Sequence changes in an antibody Fv against a Vulcanisaeta ACT domain protein

The target is the amino acid-binding ACT domain protein from Vulcanisaeta.

Target sequence, possibly a single domain of the protein: MSTGANFLRMIEDMQRLFTKLYDLAMTIQGGVFIIHVAIPNEPGTLGRVLTTIEAATGLNLLLAYAYGWPGEAIGYALLVYPAGNSDEMGKKLVEASKSAGAIILGAYKIENKML

Starting antibody Fv, with heavy and light chains each numbered sequentially: VH: EVQLVESGGGLVQPGGSLRLSCAASGFNFSLQTMNWVRQAPGKGLEWVGEILSIFADYTTHYAESVKGRFTISRDDSKNSLYLQMNSLKTEDTAVYYCARTDEFKDLLDEDEKDKNPWGQGTTVTVSS VL: DIVMTQTPLSLSVTPGQPASISCKSSQSLVNSGGNTYLNWVLQKPGQSPQRLIYEVSNRASGVPDRFSGSGSGTDFTLKISRVEAEDVGVYYCMQDLARLTFGQGTKLEIK

A model of the two together, with the target as the first chain:
């Protein structure tokens, strides 16, 4: 399954949440990055991933939505960061997430053209 | 590869109606704003209107010249964009293009920047 | 709406010579994130519009390097360093910061 297909399926399944995220993105200068990741479903793993991303990028996390099922080895997270003024920071965010041990399921920029 | 294919153009009398379609492929249609743009014979390009994605509740906006007469809709399950044109006037004679406006950039798709946002056009002629 | 003003409206150029087209917008095309939403579109005779330059200076795939875009804020320029016969058509500047608007077009002909 392609990375884009996973992200689109999540959007379809969580339509109400994404409508609110879209509205939030329209209030953020430069828009937002959305990173969809798979991580080990173990205590402390998401915290270590988030710390690694922040250390590498300096970006302030706007939203984290983590989900997983009991007994499954893999958990998932949707991570939202301010986008700023270039796609270069988006590439750094993707690379930092990989370095932190996350599997990237999707990575997107929602542009806020109006602000 | 991105493809936008317009259809439904034809000859119609003033006051008549016509429905245009645009079939889309090669990109995430449901995530993008779609536009109608027209070009009268020998004239430049003119924006007709837009319809936003489901995440903006399919909000539409129209050029003043067509407000109240034209309606834009979309069917994301069919990757299709529509333009319903009513109360047509001779000044509506043009080639009509559909065009996408990128709102979501896929940071993992290295070919996204190379995708042409324009269709091939369909001709509408309004004359007595 | 953002008004786009192109000059000149027509050009007649000897093959091999340079050409330059100016575009001015009625307000800045820079968003809060620093991106500039200015595009150049070429419509060759009998064809649909096709993207030439996006975000001021980036050439679309397949566009020769003799085409270059520059500018900032409200003032933009498209340059062709050496015009060739296949460059004939109408050039439009276009903004996609807000509702799409277009310049009047510049018709390029070979002399």
């Amino acid at each position: 399954m392609s990375t884009g297909a996973n992200f689109l399926r999540m959007i379809e399944d969580m339509q109400r949440l994404f409508t609110k995220l879209y509205d939030l993105a329209m209030t953020i200068q430069g828009g937002v990055f959305i990173i969809h990741v798979a991580i080990p479903n173990e205590p402390g793993t998401l915290g270590r991933v988030l710390t690694t991303i922040e250390a590498a990028t300096g970006l302030n996390l706007l939203l984290a939505y983590a989900y997983g099922w009991p007994g499954e080895a893999i958990g998932y997270a949707l991570l939202v960061y301010p986008a700023g003024n270039s796609d270069e920071m988006g590439k750094k965010l993707v690379e930092a997430s990989k370095s932190a041990g996350a599997i990237i399921l999707g990575a997107y920029k929602i542009e806020n053209k109006m602000l | 590869e991105v493809q936008l294919v317009e259809s439904g153009g034809g000859l119609v009398q003033p006051g008549g109606s016509l429905r245009l379609s645009c079939a889309a492929s090669g990109f995430n249609f449901s995530l993008q704003t779609m536009n109608w743009v027209r070009q009268a014979p020998g004239k430049g390009l003119e924006w007709v209107g837009e319809i936003l994605s489901i995440f903006a509740d399919y909000t539409t906006h129209y050029a003043e010249s067509v407000k109240g007469r034209f309606t834009i809709s979309r069917d994301d399950s069919k990757n299709s964009l529509y333009l319903q044109m009513n109360s047509l006037k001779t000044e509506d004679t043009a080639v009509y293009y559909c065009a996408r406006t990128d709102e979501f950039k896929d940071l993992l798709d290295e070919d996204e920047k190379d995708k042409n946002p324009w269709g091939q056009g369909t001709t509408v002629t309004v004359s007595s | 709406d953002i008004v786009m003003t192109q000059t000149p409206l027509s050009l007649s150029v000897t093959p091999g010579q340079p050409a330059s087209i100016s575009c001015k917008s009625s307000q800045s095309l820079v968003n809060s994130g620093g991106n500039t939403y200015l595009n150049w579109v070429l419509q060759k005779p009998g064809q649909s519009p096709q993207r030439l330059i996006y975000e001021v200076s980036n050439r679309a795939s397949g566009v020769p390097d003799r085409f270059s875009g520059s500018g900032s804020g409200t003032d933009f320029t498209l340059k062709i360093s050496r015009v060739e016969a296949e460059d004939v058509g109408v050039y439009y500047c276009m903004q996609d910061l807000a509702r799409l608007t277009f310049g009047q077009g510049t018709k390029l002909e070979i002399k």

All structures and binding outcomes here are computed predictions, and none comes from an experiment.

1. Does heavy L107R impair binding to the target? Prediction: Yes, binding is severely impaired. In the parent sequence, meaning the best design so far, this CDR-H3 leucine rests against target F33, G90, A107, Y108 and K109, and its backbone hydrogen-bonds to that of target A107. The arginine variant cannot be placed reliably on the target. A long, charged side chain probably suits this largely nonpolar patch poorly, and leucine stays.

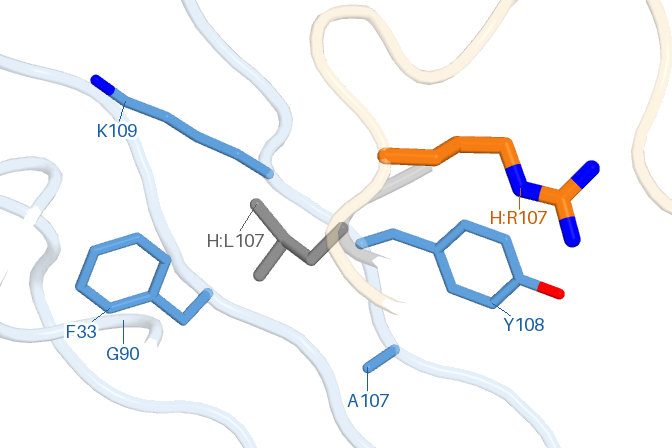
Heavy L107R, with the old side chain in gray, the new one in orange, and target F33, G90, A107, Y108 and K109 in blue. Throughout, dashed lines are the polar contacts of just the one model drawn; the discussion ignores those that don't recur across predictions.

2. What's the likely effect of heavy L107K? Prediction: Likely a large loss in binding. The variant has no dependable bound structure, so its contacts are unknown. Lysine is slimmer than arginine, but it too would bring a positive charge to where leucine meets target F33 and A107, close to target K109. That may explain the similar outcome. The parent sequence is unchanged.

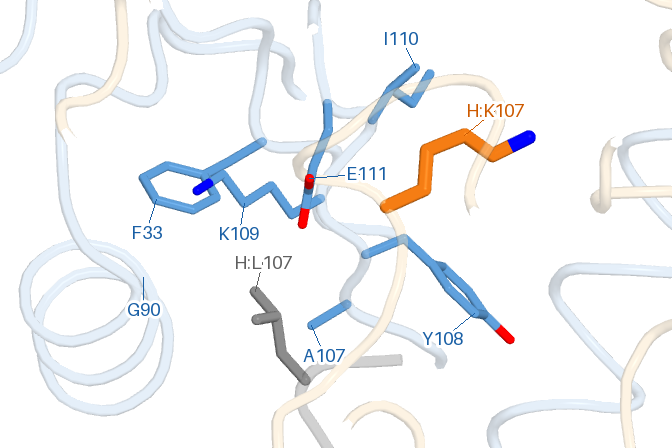
Heavy L107K, overlaid on the parent's pose, with target residues including F33, A107, Y108 and K109.

3. Does heavy L108D strengthen binding to the target? Prediction: No, binding is expected to get weaker. Heavy L108, also in CDR-H3, lies against target V94 in a helix and against target G106 and A107. Where aspartate would sit is uncertain, but these nonpolar neighbors probably offer little to repay the cost of stripping water from a carboxylate. Leucine is retained.

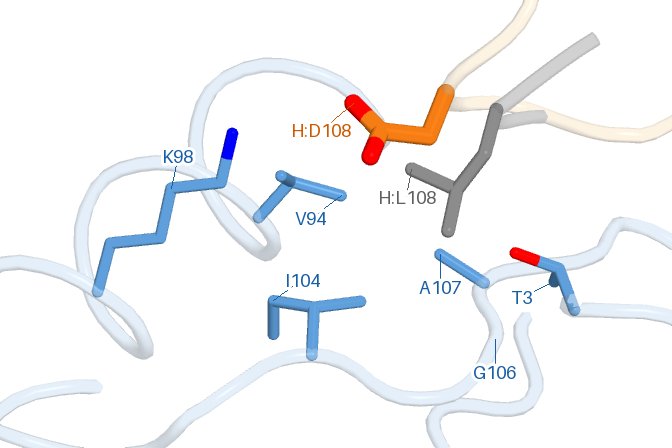
Heavy L108D, with target residues including V94, I104, G106 and A107.

4. With heavy L107M, does the binder become less sticky toward the target? Prediction: Yes, it is modelled as less sticky, though the loss is smaller than with arginine or lysine. No trustworthy pose emerges. Methionine keeps the nonpolar character but is unbranched and more flexible, which suggests that the patch around target F33 favors leucine's shape as well as its hydrophobicity. The change is dropped.

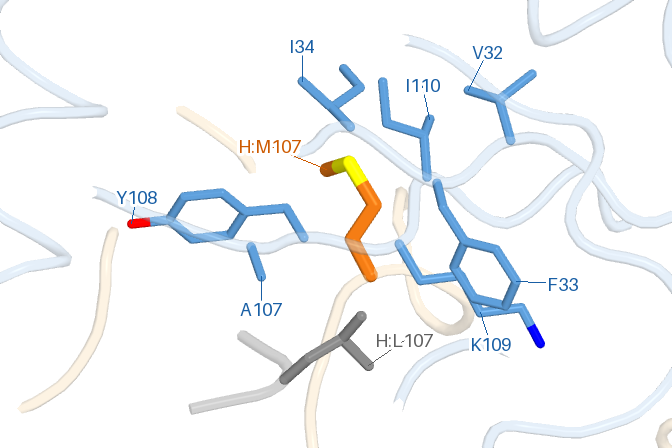
Heavy L107M, overlaid on the parent's pose, with target residues including F33, I34, A107 and Y108.

5. Is heavy F55V likely to hurt the interaction with the target? Prediction: Yes, it likely hurts it. This CDR-H2 phenylalanine leans on target F18 and Y22, aromatic residues one helical turn apart. The valine variant's placement is unresolved, but a short, branched side chain plausibly cannot cover the surface that the ring does. Phenylalanine stays.

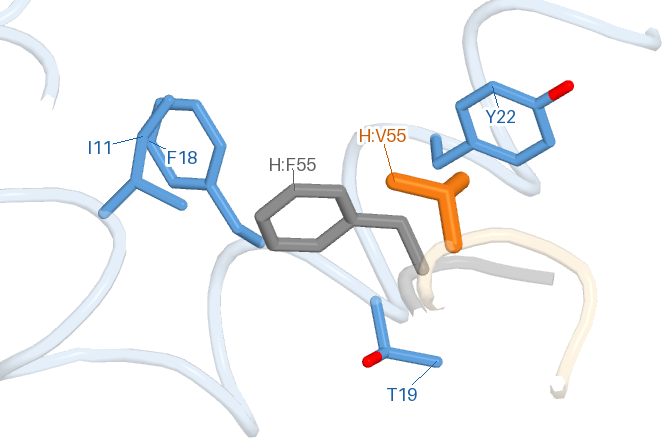
Heavy F55V, overlaid on the parent's pose, with target I11, F18, T19 and Y22.

6. Would light G33Q make the binder better? Prediction: Probably, yes. In CDR-L1, glycine forms a backbone-to-backbone hydrogen bond with target N85. Glutamine instead touches target G30 and hydrogen-bonds to target K109. Nearby, light S32 loses its packing against target Q29 and its backbone-to-backbone bond with target L115. A neutral polar side chain long enough to reach the lysine appears to outweigh those losses. Light G33Q joins the parent sequence.

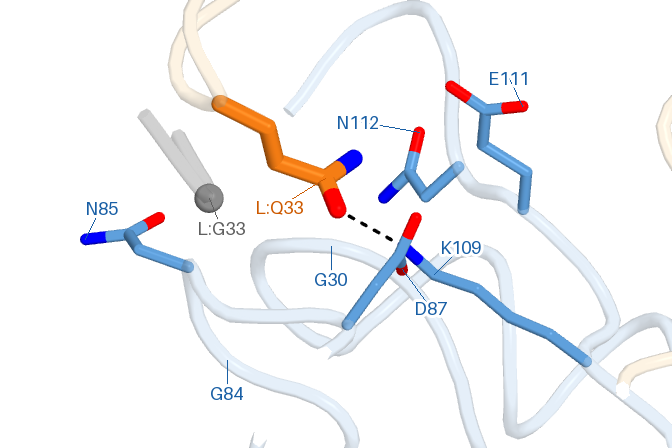
Light G33Q, with target residues including G30, N85, D87 and K109.

7. Does light Y37V impair binding to the target? Prediction: Yes, computed binding falls sharply. This CDR-L1 tyrosine hydrogen-bonds to target E111 and lies against target K113. The variant yields no reliable complex. Valine has neither a hydroxyl for the glutamate nor a broad ring for the lysine's hydrocarbon stem, so it probably gives up both interactions. Tyrosine is kept.

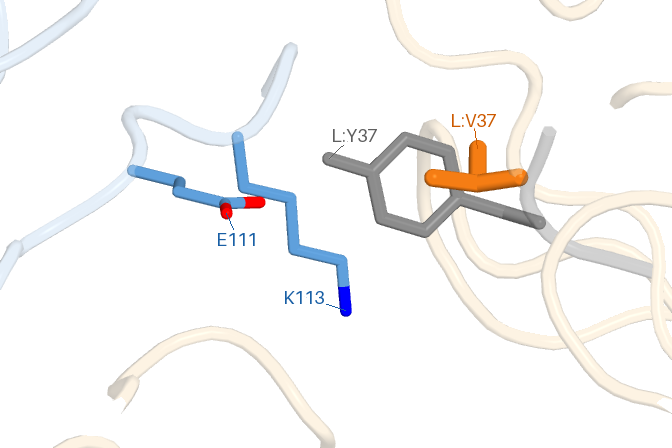
Light Y37V, with target E111 and K113.

8. What's the likely effect of heavy L107W? Prediction: Likely a loss in binding. In the current parent sequence, leucine nestles among target F33, G90, A107 and Y108. Tryptophan cannot be positioned with confidence and may be too bulky. Like methionine, it costs less than the charged replacements, consistent with a site that prefers a nonpolar group of leucine's size and shape. The change is set aside.

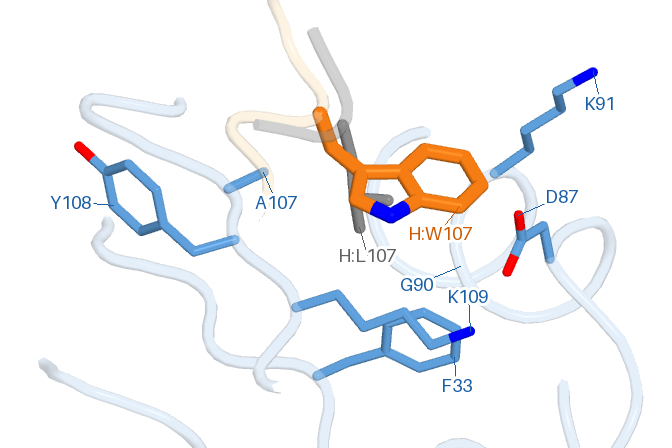
Heavy L107W, with target residues including F33, G90, K91, A107 and Y108.

9. Does heavy E103W strengthen binding to the target? Prediction: No, modelled binding stays about the same. Either residue at this CDR-H3 position makes a main-chain hydrogen bond with the backbone of target E111. Glutamate also contacts target K113, whereas tryptophan contacts target M26. The exchange seems roughly even, and the parent sequence keeps glutamate in this round.

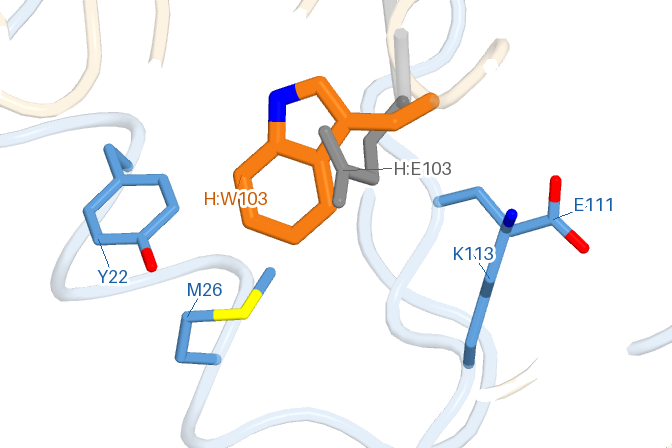
Heavy E103W, with target Y22, M26, E111 and K113.

10. With heavy D106L, does the binder become less sticky toward the target? Prediction: Yes, it is expected to be far less sticky. This CDR-H3 aspartate sits against target Y108, and the leucine variant has no credible bound arrangement. That packing alone does not explain so large a loss. Aspartate's small size or charge may help shape the loop, and it is retained.

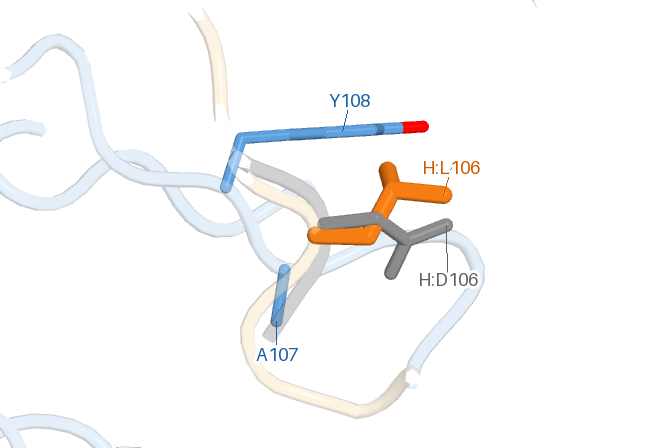
Heavy D106L, with target A107 and Y108.

11. Is heavy I54V likely to hurt the interaction with the target? Prediction: No, the interaction probably stays the same. This CDR-H2 isoleucine touches target F18, while valine, one carbon smaller, makes no consistent contact with the target. The isoleucine's contact therefore seems to matter less than the ring of neighboring heavy F55. The change is not carried forward.

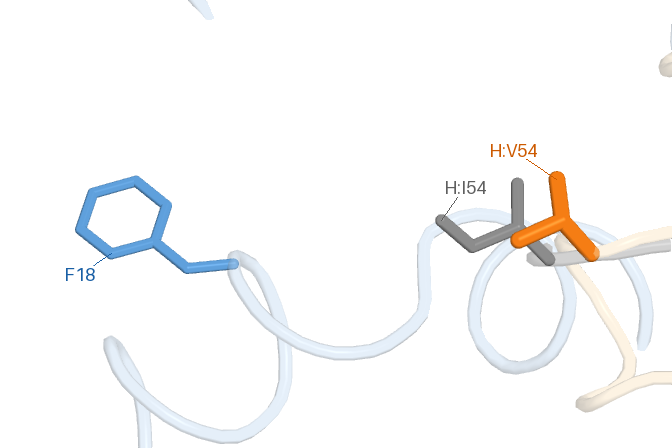
Heavy I54V, with target F18.

12. Would heavy D106Y make the binder better? Prediction: Probably not; it looks far worse. A tyrosine might in principle stack on target Y108, which the aspartate contacts, but no convincing pose supports this. As with leucine, a larger, uncharged side chain may disturb CDR-H3, and a polar hydroxyl does not seem to compensate. Aspartate stays.

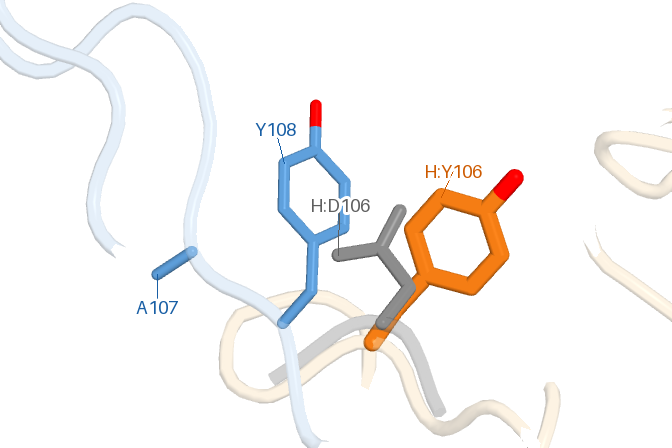
Heavy D106Y, with target A107 and Y108.

13. Does light Y37E impair binding to the target? Prediction: Yes, predicted binding is greatly impaired. The variant's contacts cannot be assigned reliably. Glutamate could conceivably pair with target K113, but it removes the ring lying against that lysine and replaces a hydrogen-bond donor to target E111 with a like charge. Together with the valine result, this suggests a need for tyrosine's ring, its hydroxyl or both. The parent sequence stands.

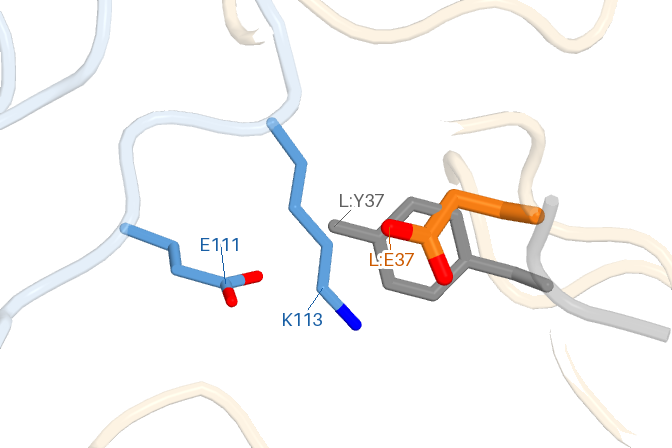
Light Y37E, with target E111 and K113.

14. What's the likely effect of heavy D102Q? Prediction: Likely a gain in binding. The CDR-H3 aspartate is linked to target K113 through a backbone hydrogen bond, while glutamine only grazes that residue, so the contacts do not explain the gain. Removing a negative charge from this acidic loop may favor its bound shape, though that is conjecture. Heavy D102Q joins light G33Q in the parent sequence.

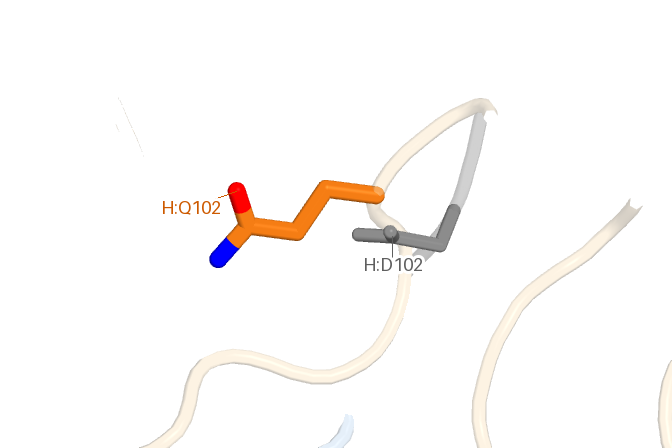
Heavy D102Q, with no target residue near enough to be drawn.

15. Does heavy D106F strengthen binding to the target? Prediction: No, computed binding gets much weaker. Whether phenylalanine preserves aspartate's contact with target Y108 is unknown, because the variant's pose is uncertain. Leucine, tyrosine and phenylalanine all add bulk and remove charge, so these rounds cannot tell which matters more. The change is dropped.

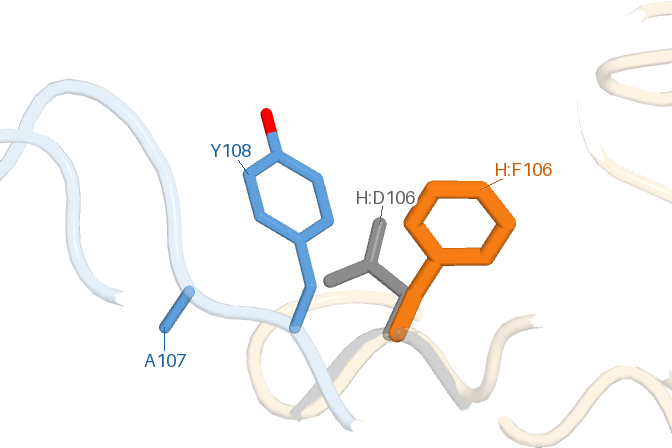
Heavy D106F, with target A107 and Y108.

16. With heavy E103L, does the binder become less sticky toward the target? Prediction: No, it is modelled as stickier. Glutamate's main-chain bond to target E111 gives way to leucine packing against target Y22. Heavy F55 gains a backbone-to-backbone hydrogen bond with target Y22 and heavy F104 now touches target I34, while light Q33 loses contact with target G30. Since tryptophan brought no gain here, the benefit probably reflects how leucine fits against the tyrosine more than hydrophobicity alone. Heavy E103L is carried forward.

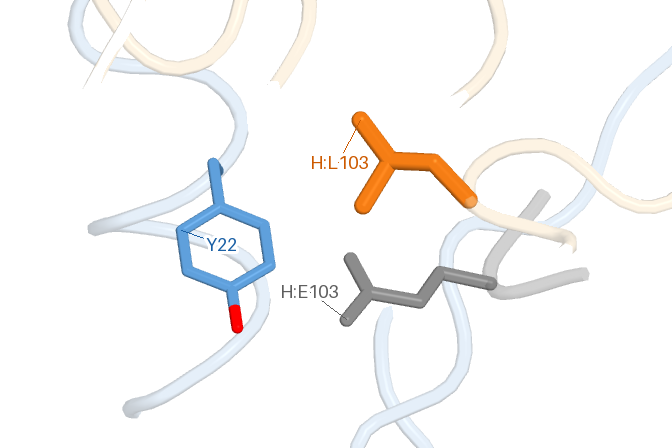
Heavy E103L, with target Y22.

17. Is heavy A56L likely to hurt the interaction with the target? Prediction: Yes, it likely hurts it. In CDR-H2, leucine keeps alanine's contact with target Y22 and also reaches target L115, as heavy L52 now does. Heavy Q102 gains hydrogen bonds with target E111 and K113. However, heavy F55 loses its backbone bond with target Y22, and light N31 loses its hydrogen bond to target E111 and its packing against target K113. The added bulk may displace interactions worth more than those it creates. Alanine stays.

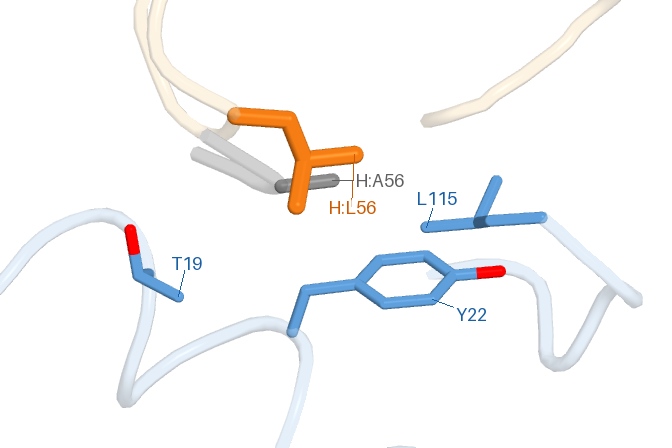
Heavy A56L, with target T19, Y22 and L115.

The best design in the series combines heavy D102Q/E103L with light G33Q. It is predicted to bind far better than the starting design, and its interface is modelled with moderate confidence.

Final sequence: VH: EVQLVESGGGLVQPGGSLRLSCAASGFNFSLQTMNWVRQAPGKGLEWVGEILSIFADYTTHYAESVKGRFTISRDDSKNSLYLQMNSLKTEDTAVYYCARTQLFKDLLDEDEKDKNPWGQGTTVTVSS VL: DIVMTQTPLSLSVTPGQPASISCKSSQSLVNSQGNTYLNWVLQKPGQSPQRLIYEVSNRASGVPDRFSGSGSGTDFTLKISRVEAEDVGVYYCMQDLARLTFGQGTKLEIK

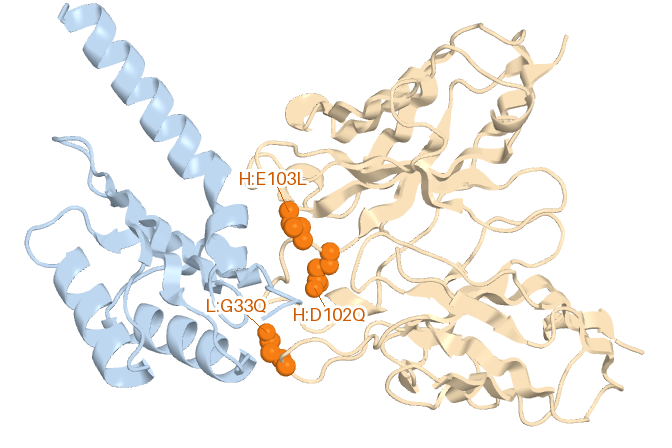
The whole final complex, with the target in pale blue, the binder in pale orange and the side chains that differ from the start as orange spheres.

Against this target, the predictions favor a CDR-H3 that runs along the target strand from A107 to I110, held by backbone hydrogen bonds from heavy K105 and L107. Leucine is preferred at heavy 107, against target F33, and at heavy 108, against target V94. Heavy 106 does best as the small, acidic aspartate. In the final model, heavy F104 adds nonpolar packing, and heavy K105 and E110 form salt bridges with target D87 and K91, respectively, though no round varies these positions.

At the target helix bearing F18 and Y22, the predictions favor an aromatic ring at heavy 55, a small side chain at heavy 56 and a medium-sized nonpolar one, leucine, at heavy 103. Around target K109, E111 and K113, they favor neutral hydrogen-bonding partners: glutamine at light 33 and tyrosine at light 37. Glutamine also outranks aspartate at heavy 102, for unclear reasons, while heavy 54 accepts either isoleucine or valine.

The changes most worth avoiding, by predicted binding, are a positive charge at heavy 107, a bulky uncharged residue at heavy 106, and valine or glutamate at light 37. Smaller but clear losses are expected from methionine or tryptophan at heavy 107, aspartate at heavy 108, valine at heavy 55 and leucine at heavy 56.